# Nanobody replacements against a pentapeptide repeat protein

Target, a pentapeptide repeat protein from Oscillatoriales: MKANGSKKSFFINLKGADLTNANLAGINLGKADLEHAIFEGANLQDADFSQVRNLRVSQIKQAVNWQSARYHQSLQQELGIANY

Starting nanobody: QVQLVESGGGLVQAGGSLRLSCAASGATFRPIQMTWFRQAPGKEREFVAAVIWSGGSTTYLPSVKGRFTISRDNAKNTVYLQMSSLKPEDTAVYYCGGLAISLSSGNLNFDYWGQGTQVTVSS

In silico complex, binder last:
């Protein structure tokens, strides 16, 4: 799966997006805005959310395999995990 | 693989209006974000507007904000671009694309574009 276009030509705004049950394994959404996006049942295995914006713990914990994904350092601390 | 068809382009005088449509066929995917891009000859492809399917939230290229309106029709899996106050610099091929979840695999797909529809704005 590839992201559409270059960063210069394409802007990803996923505020409020319904990602219910989506398979996001290994995905990298860059600096996408995920405020209020719904992750219930979504698979976050090895996803890279280290640069995304406005992602919160409450959204992450609705997903499966969220412990294996990468997050901002501050969000790791809030989640109470170490990225192994 | 892609079932997107753009329409509504044409030749229009500066100051005029056009409404572009992009029909997504099938119930085989769930749209997440639908996007209009444009490309003028010799230039890079340029983001124009996007809409988040579930909430209708929109984002615009600053130079078109206030002149263009993106919208969608959930029942028809169709996205629209209403263009007003058109300028010669809006001349380009307009493409529809987007992000969707495949209903068969659950995967988030970014890789689909229509053939494009030509918009030509005469001065």
């Amino acid at each position: 799966m590839k992201a559409n276009g270059s960063k210069k030509s394409f802007f990803i705004n996923l505020k409020g997006a319904d990602l219910t049950n989506a398979n996001l394994a290994g995905i990298n959404l860059g600096k996408a805005d995920l405020e209020h996006a719904i992750f219930e049942g979504a698979n976050l295995q090895d996803a890279d959310f280290s640069q995304v914006r406005n992602l919160r713990v409450s959204q992450i914990k609705q997903a499966v395999n969220w412990q294996s994904a990468r997050y901002h350092q501050s969000l790791q601390q809030e989640l109470g995990i170490a990225n192994y | 693989q892609v079932q997107l068809v753009e329409s509504g382009g044409g030749l229009v005088q500066a100051g005029g209006s056009l409404r572009l449509s992009c029909a997504a066929s099938g119930a085989t995917f769930r749209p997440i974000q639908m996007t209009w891009f444009r490309q003028a000859p010799g230039k890079e492809r340029e983001f124009v507007a996007a809409v988040i399917w579930s909430g209708g939230s929109t984002t615009y290229l600053p130079s078109v904000k206030g002149r263009f309106t993106i919208s969608r029709d959930n029942a028809k899996n169709t996205v629209y671009l209403q263009m007003s106050s058109l300028k010669p610099e809006d001349t380009a091929v307009y493409y529809c694309g987007g992000l969707a979840i495949s209903l068969s695999s659950g995967n988030l797909n970014f890789d689909y574009w229509g053939q494009g529809t030509q918009v030509t704005v005469s001065s």

Every structure and every outcome below is computed, not measured. Residues are numbered sequentially along each chain.

## Q33W + I52T + G106R

If Q33W + I52T + G106R is introduced into the starting nanobody, the first baseline, binding is predicted to be impaired. In the baseline, Q33 (CDR1) makes only slight contact with the target, I52 (CDR2) rests against target L14 and A17, and G106 (CDR3) shares a backbone-to-backbone H-bond with target N23. The variant's pose is too uncertain to show new contacts. Threonine's smaller, more polar side chain may cover L14 and A17 less well, but the three effects cannot be separated. The baseline stays.

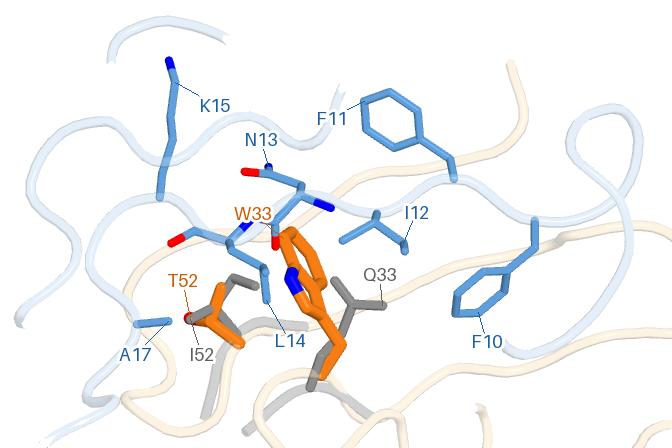
Q33W and I52T laid onto the earlier design's pose, with old side chains in gray, new ones in orange and target residues including F10, I12, L14 and A17 in blue. Here and below, any dashes link polar atoms that lie close in one sampled model; a bond that most other predictions lack is treated as absent in the text.

## L99P + G106A + L108Y

Due to L99P + G106A + L108Y, all in CDR3, the interaction is predicted to be undermined. L99 only grazes target L14 beforehand, G106 holds its backbone bond to N23, and L108 sits against target L24 and I27. No reliable pose shows what replaces these contacts. Tyrosine is bulkier and more polar than leucine, which may suit the greasy L24 and I27 poorly, though the blame could lie with any of the three. The baseline is kept.

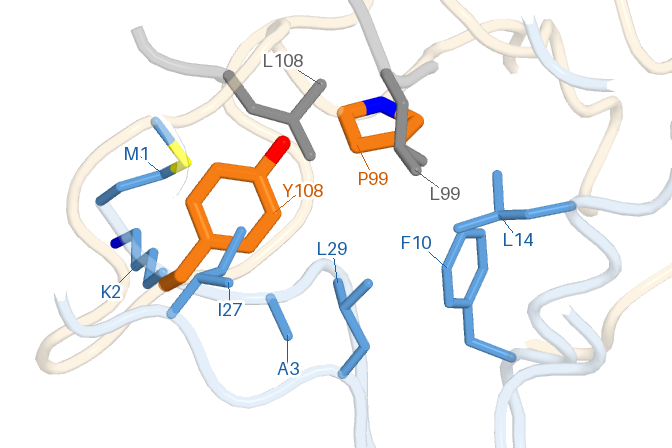
L99P and L108Y laid onto the earlier design's pose, near target residues L14, I27 and L29.

## Q33W + S105T + D111I

For the binder carrying Q33W + S105T + D111I, association with the target is predicted to be favored over the baseline. W33 now lies against target I12 and L14, where Q33 had little hold. T105 and I111, both in CDR3, have no steady target contact. L108 additionally reaches target L19 and gains a backbone-to-backbone H-bond with N23. Tryptophan's large aromatic surface probably suits I12 and L14 better than polar glutamine, but the gain belongs to the set. All three replacements enter the baseline.

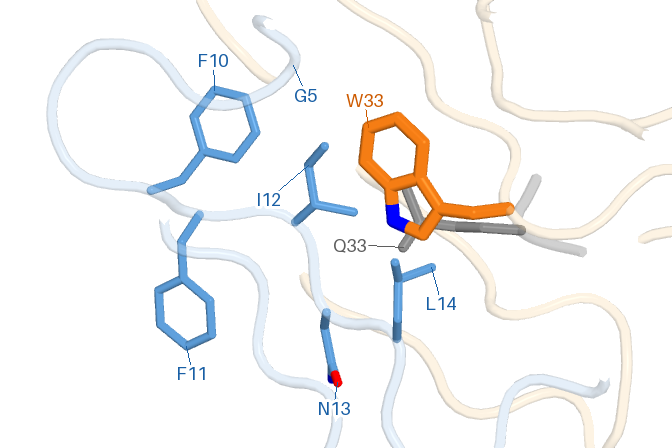
Q33W beside target residues F10, I12, N13 and L14.

## W33M + I52D + F110T

Under W33M + I52D + F110T, binding to the target is predicted to be much worse. The baseline has W33 against target I12 and L14, I52 against N13, L14, K15 and A17, and F110 (CDR3) against A3 and I12. The variant's own contacts cannot be read with confidence. All three replacements probably give up hydrophobic or aromatic surface, and their shares in the loss are unknown. The baseline stands.

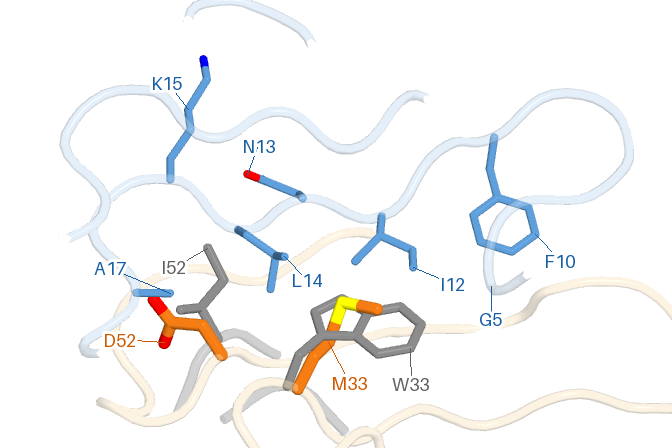
W33M and I52D laid onto the earlier design's pose, near target residues I12, N13, L14 and A17.

## T59L + F110V + Y112F

The T59L + F110V + Y112F variant is set against the baseline, and its binding is predicted to be inferior. Before the change, T59 (CDR2) H-bonds to target N13, F110 covers A3 and I12, and Y112 (CDR3) both touches M1 and H-bonds to its backbone. What follows is unclear, as the new pose is unreliable. Valine is smaller than phenylalanine and has no ring, so it may cover the target less fully; the other two replacements may matter as well. The baseline is unchanged.

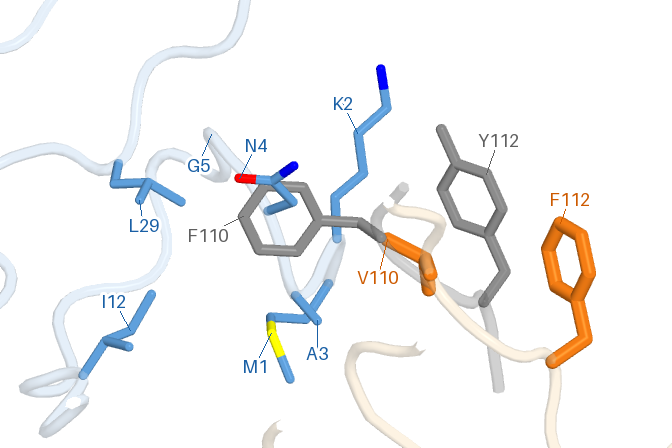
F110V and Y112F near target residues M1, K2, A3 and I12.

## I32K + W33Y + N107Q

Binding of this binder to the target, given I32K + W33Y + N107Q, is predicted to drop sharply. I32 (CDR1) sits on target L19 in the baseline, W33 covers I12 and L14, and N107 (CDR3) H-bonds to N23. None of these contacts can be traced in the variant, whose pose is poorly defined. Lysine probably places a charge against hydrophobic L19, although the design does not isolate that effect. The baseline carries on.

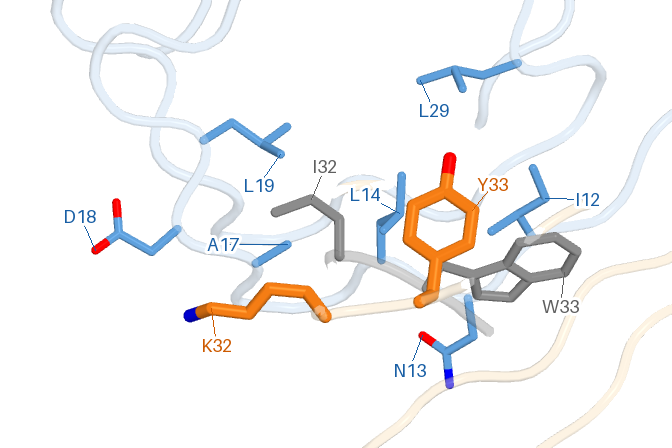
I32K and W33Y near target residues I12, L14 and L19.

## I32H + I52T + L108Y

If I32H + I52T + L108Y is introduced, binding is predicted to be strongly impaired. The baseline residues all meet hydrophobic parts of the target: I32 at L19, I52 at L14 and A17 among others, and L108 at L19, L24 and I27. L108 also keeps its backbone bond to N23. The variant yields no dependable contacts. Each new side chain is more polar than the one it replaces, a likely mismatch here, but the contributions remain mixed. The baseline remains.

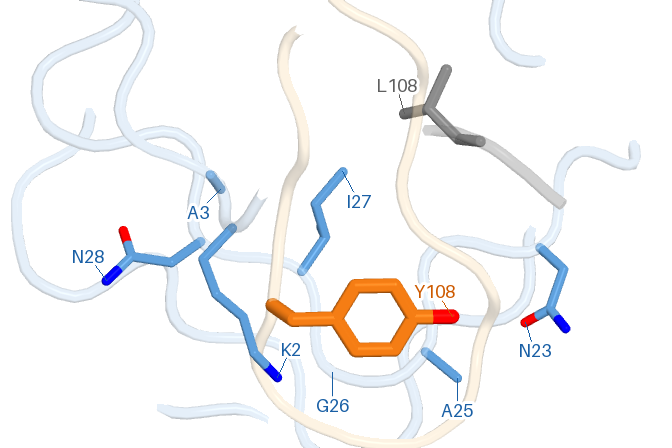
L108Y laid onto the earlier design's pose, near target residues N23, I27 and N28.

## L108P

Due to L108P, the interaction is predicted to be severely undermined. This single replacement tests a CDR3 residue that touches target L19, L24 and I27 and shares a backbone-to-backbone H-bond with N23. The resulting pose is not trustworthy enough to show which contacts survive. Proline has a smaller side chain than leucine, so it probably fills this hydrophobic area less well. L108 stays in the baseline.

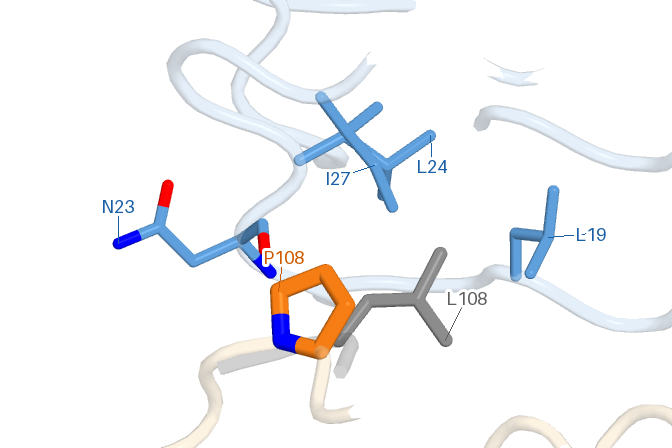
L108P laid onto the earlier design's pose, near target residues L19, N23, L24 and I27.

## I32L + S54N + L99P

For the binder carrying I32L + S54N + L99P, association with the target is predicted to be strongly disfavored relative to the baseline. I32 starts out against L19, S54 (CDR2) H-bonds to the backbone of target G16, and L99 lies against L14 and L29. The new arrangement is not confidently predicted. Proline probably offers L14 and L29 less surface than leucine does, but I32L and S54N may also contribute. The baseline does not change.

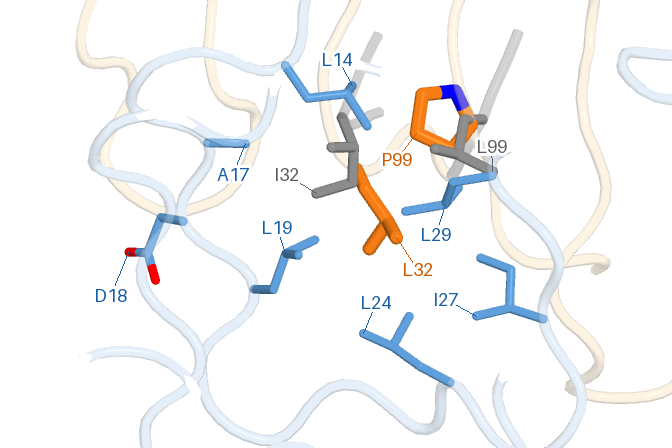
I32L and L99P near target residues L14, L19 and L29.

## I52T

Under I52T alone, binding to the target is predicted to be far worse. I52 contacts target N13, L14, K15 and A17 in the baseline, while the position of T52 cannot be established. Threonine is smaller and more polar, so on its own it probably gives up hydrophobic cover over L14 and A17. Isoleucine is retained at this point.

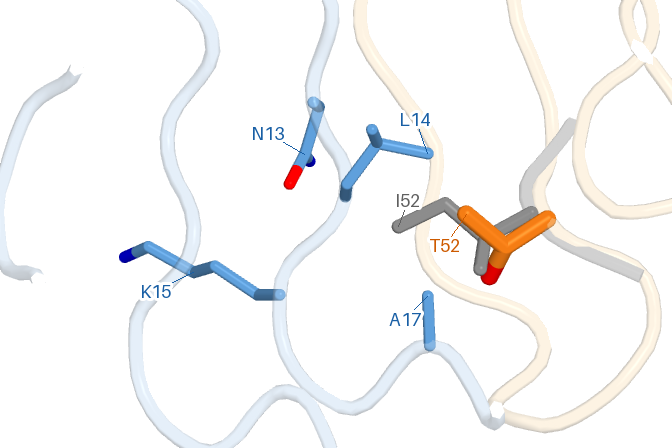
I52T near target residues N13, L14, K15 and A17.

## I32N

The I32N variant is set against the baseline, and its binding is predicted to be greatly inferior. I32 rests on target L19, but the variant has no pose firm enough to reveal a substitute contact. Asparagine's polar side chain is probably a poor partner for leucine. As the only replacement here, it accounts for the whole predicted loss. I32 remains in the baseline.

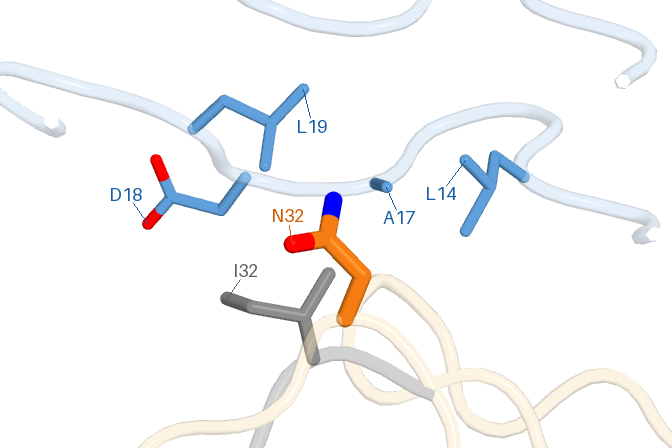
I32N laid onto the earlier design's pose, near target residues L14, A17, D18 and L19.

## T59F + I101R + G106T

Binding of this binder to the target, given T59F + I101R + G106T, is predicted to fall steeply. In the baseline, T59 H-bonds to N13, I101 (CDR3) sits against target A22, and G106 keeps its backbone bond to N23. No new contacts can be assigned reliably. Arginine probably brings an unhelpful charge to the small, nonpolar A22, yet the separate effects are unresolved. The baseline holds.

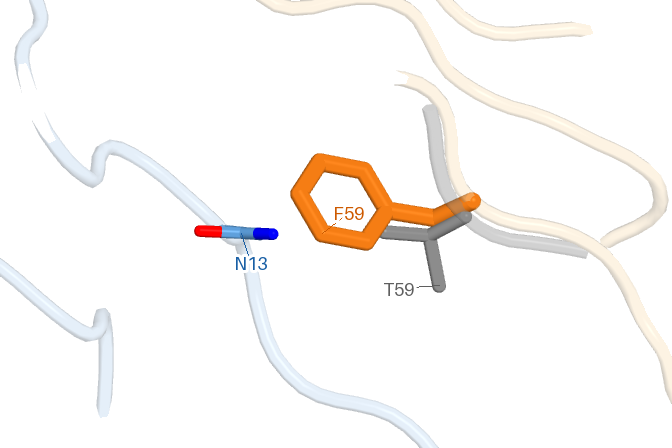
T59F laid onto the earlier design's pose, near target residue N13.

## W33F

If W33F is introduced, binding is predicted to be heavily impaired. W33 covers target I12 and L14, and the position of F33 is too uncertain to compare directly. Phenylalanine keeps an aromatic ring but is smaller than tryptophan, so aromaticity alone is probably not enough here. Tryptophan stays in the baseline.

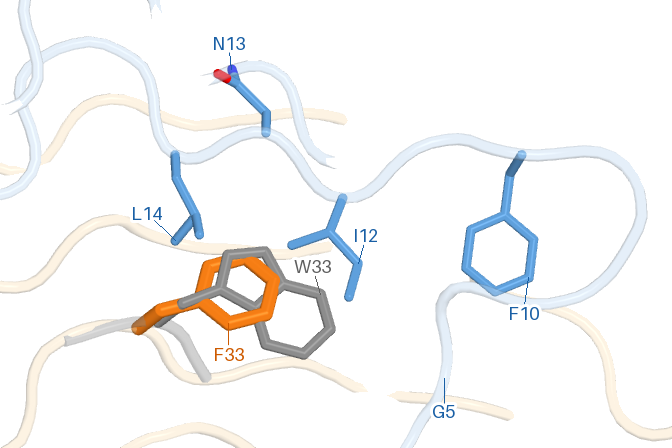
W33F near target residues F10, I12, N13 and L14.

## I52T + G55N + G106R

Due to I52T + G55N + G106R, the interaction is predicted to be reinforced. I52 gives up its hydrophobic contacts, and T52 instead H-bonds to the backbone of target N13. In CDR2, N55 gains an H-bond to the backbone of K15, where G55 had no steady contact. R106 keeps the backbone bond to N23 and adds a side-chain H-bond to the backbone of N21, while S57 gains one to N13. These polar contacts probably compensate for the lost packing. Since I52T alone fares far worse, the benefit depends on its companions, though not on one that can be singled out. All three replacements join the baseline.

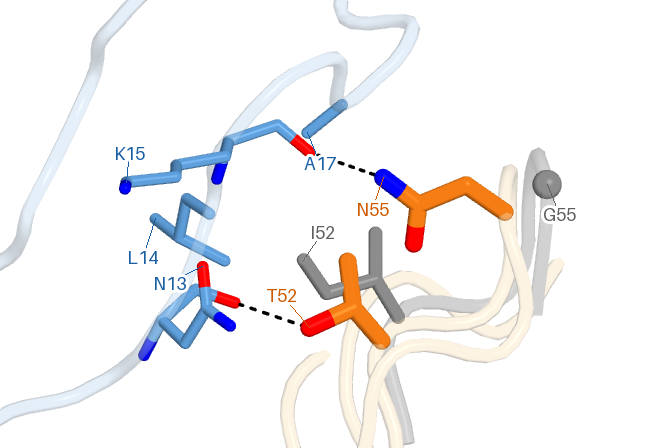
I52T and G55N near target residues N13, L14, K15 and A17.

## F110I

For the binder carrying F110I, association with the target is predicted to be strongly disfavored relative to the baseline. F110 lies against target M1 and I12, but I110 has no steady target contact. The predicted pose also shifts, and L108 loses its contact with L19. Isoleucine is hydrophobic but lacks the aromatic ring, which probably matters at this position. F110 is kept.

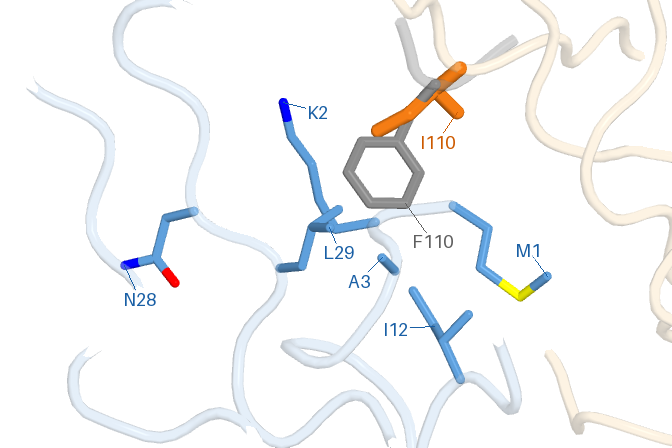
F110I near target residues M1, K2, I12 and L29.

## I32W

Under I32W, binding to the target is predicted to be far worse. I32 sits on L19 in the baseline, and no convincing pose shows how W32 would sit. Tryptophan is hydrophobic but much larger than isoleucine, so it is probably too bulky for this site. The baseline keeps I32.

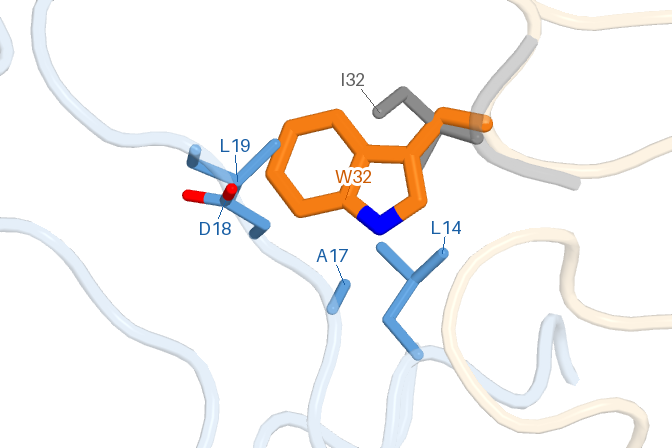
I32W laid onto the earlier design's pose, near target residues L14, A17, D18 and L19.

## Y112P

The Y112P variant is set against the baseline, and its binding is predicted to be superior. Neither Y112 nor P112 makes steady contact with the target in this comparison, so the contacts do not explain the gain. P112 enters the baseline.

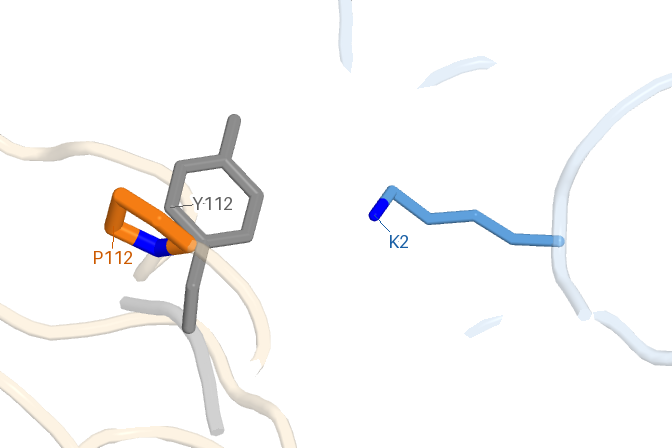
Y112P near target residue K2.

## Final design

The Y112P design is the overall best, with binding predicted to be far better than that of the starting nanobody. It carries Q33W, I52T, G55N, S105T, G106R, D111I and Y112P.

Final nanobody: QVQLVESGGGLVQAGGSLRLSCAASGATFRPIWMTWFRQAPGKEREFVAAVTWSNGSTTYLPSVKGRFTISRDNAKNTVYLQMSSLKPEDTAVYYCGGLAISLSTRNLNFIPWGQGTQVTVSS

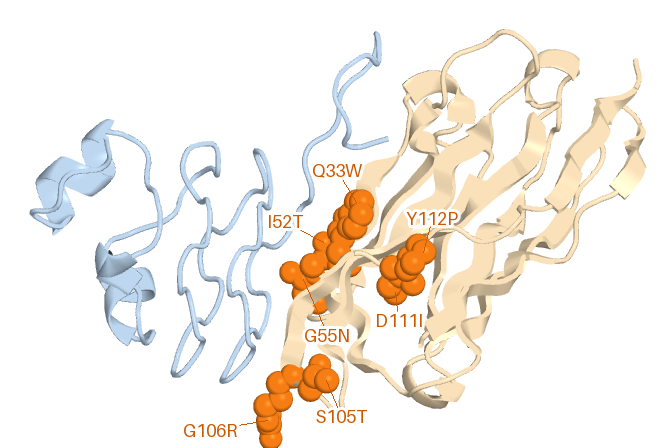
The whole final complex, with the target in pale blue, the binder in pale orange and the side chains that differ from the start as orange spheres.

## What this target wants from a binder

The predictions favor a hydrophobic core bordered by well-placed polar contacts. At position 33, they favor tryptophan, which covers target F10, I12 and L14 in the final design; phenylalanine alone is strongly disfavored. Position 32 favors isoleucine against L19. Asparagine and tryptophan each fail there alone, suggesting that both polarity and excess bulk are best avoided.

In CDR3, L108 meets L19, L24 and I27 and bonds to N23 through its backbone. Proline is strongly disfavored there, and tyrosine appears only in losing combinations. Position 110 favors phenylalanine: isoleucine alone loses heavily, while valine and threonine lose in company. L99 against L14 and L29, and I101 against A22, also look worth keeping, though replacements there are never tested alone.

Polar contacts depend more on context. T52 is unfavorable alone but acceptable alongside N55 and R106 in the later baseline. R106 retains the backbone bond to N23, while N107 H-bonds to that residue too; the evidence against N107Q is confounded by its companions. The predictions therefore favor keeping the hydrophobic contacts, avoiding charge or poorly fitting bulk against them, and judging polar replacements together with their neighbors. The gain from P112 remains unexplained by contacts, so it offers no general rule about proline.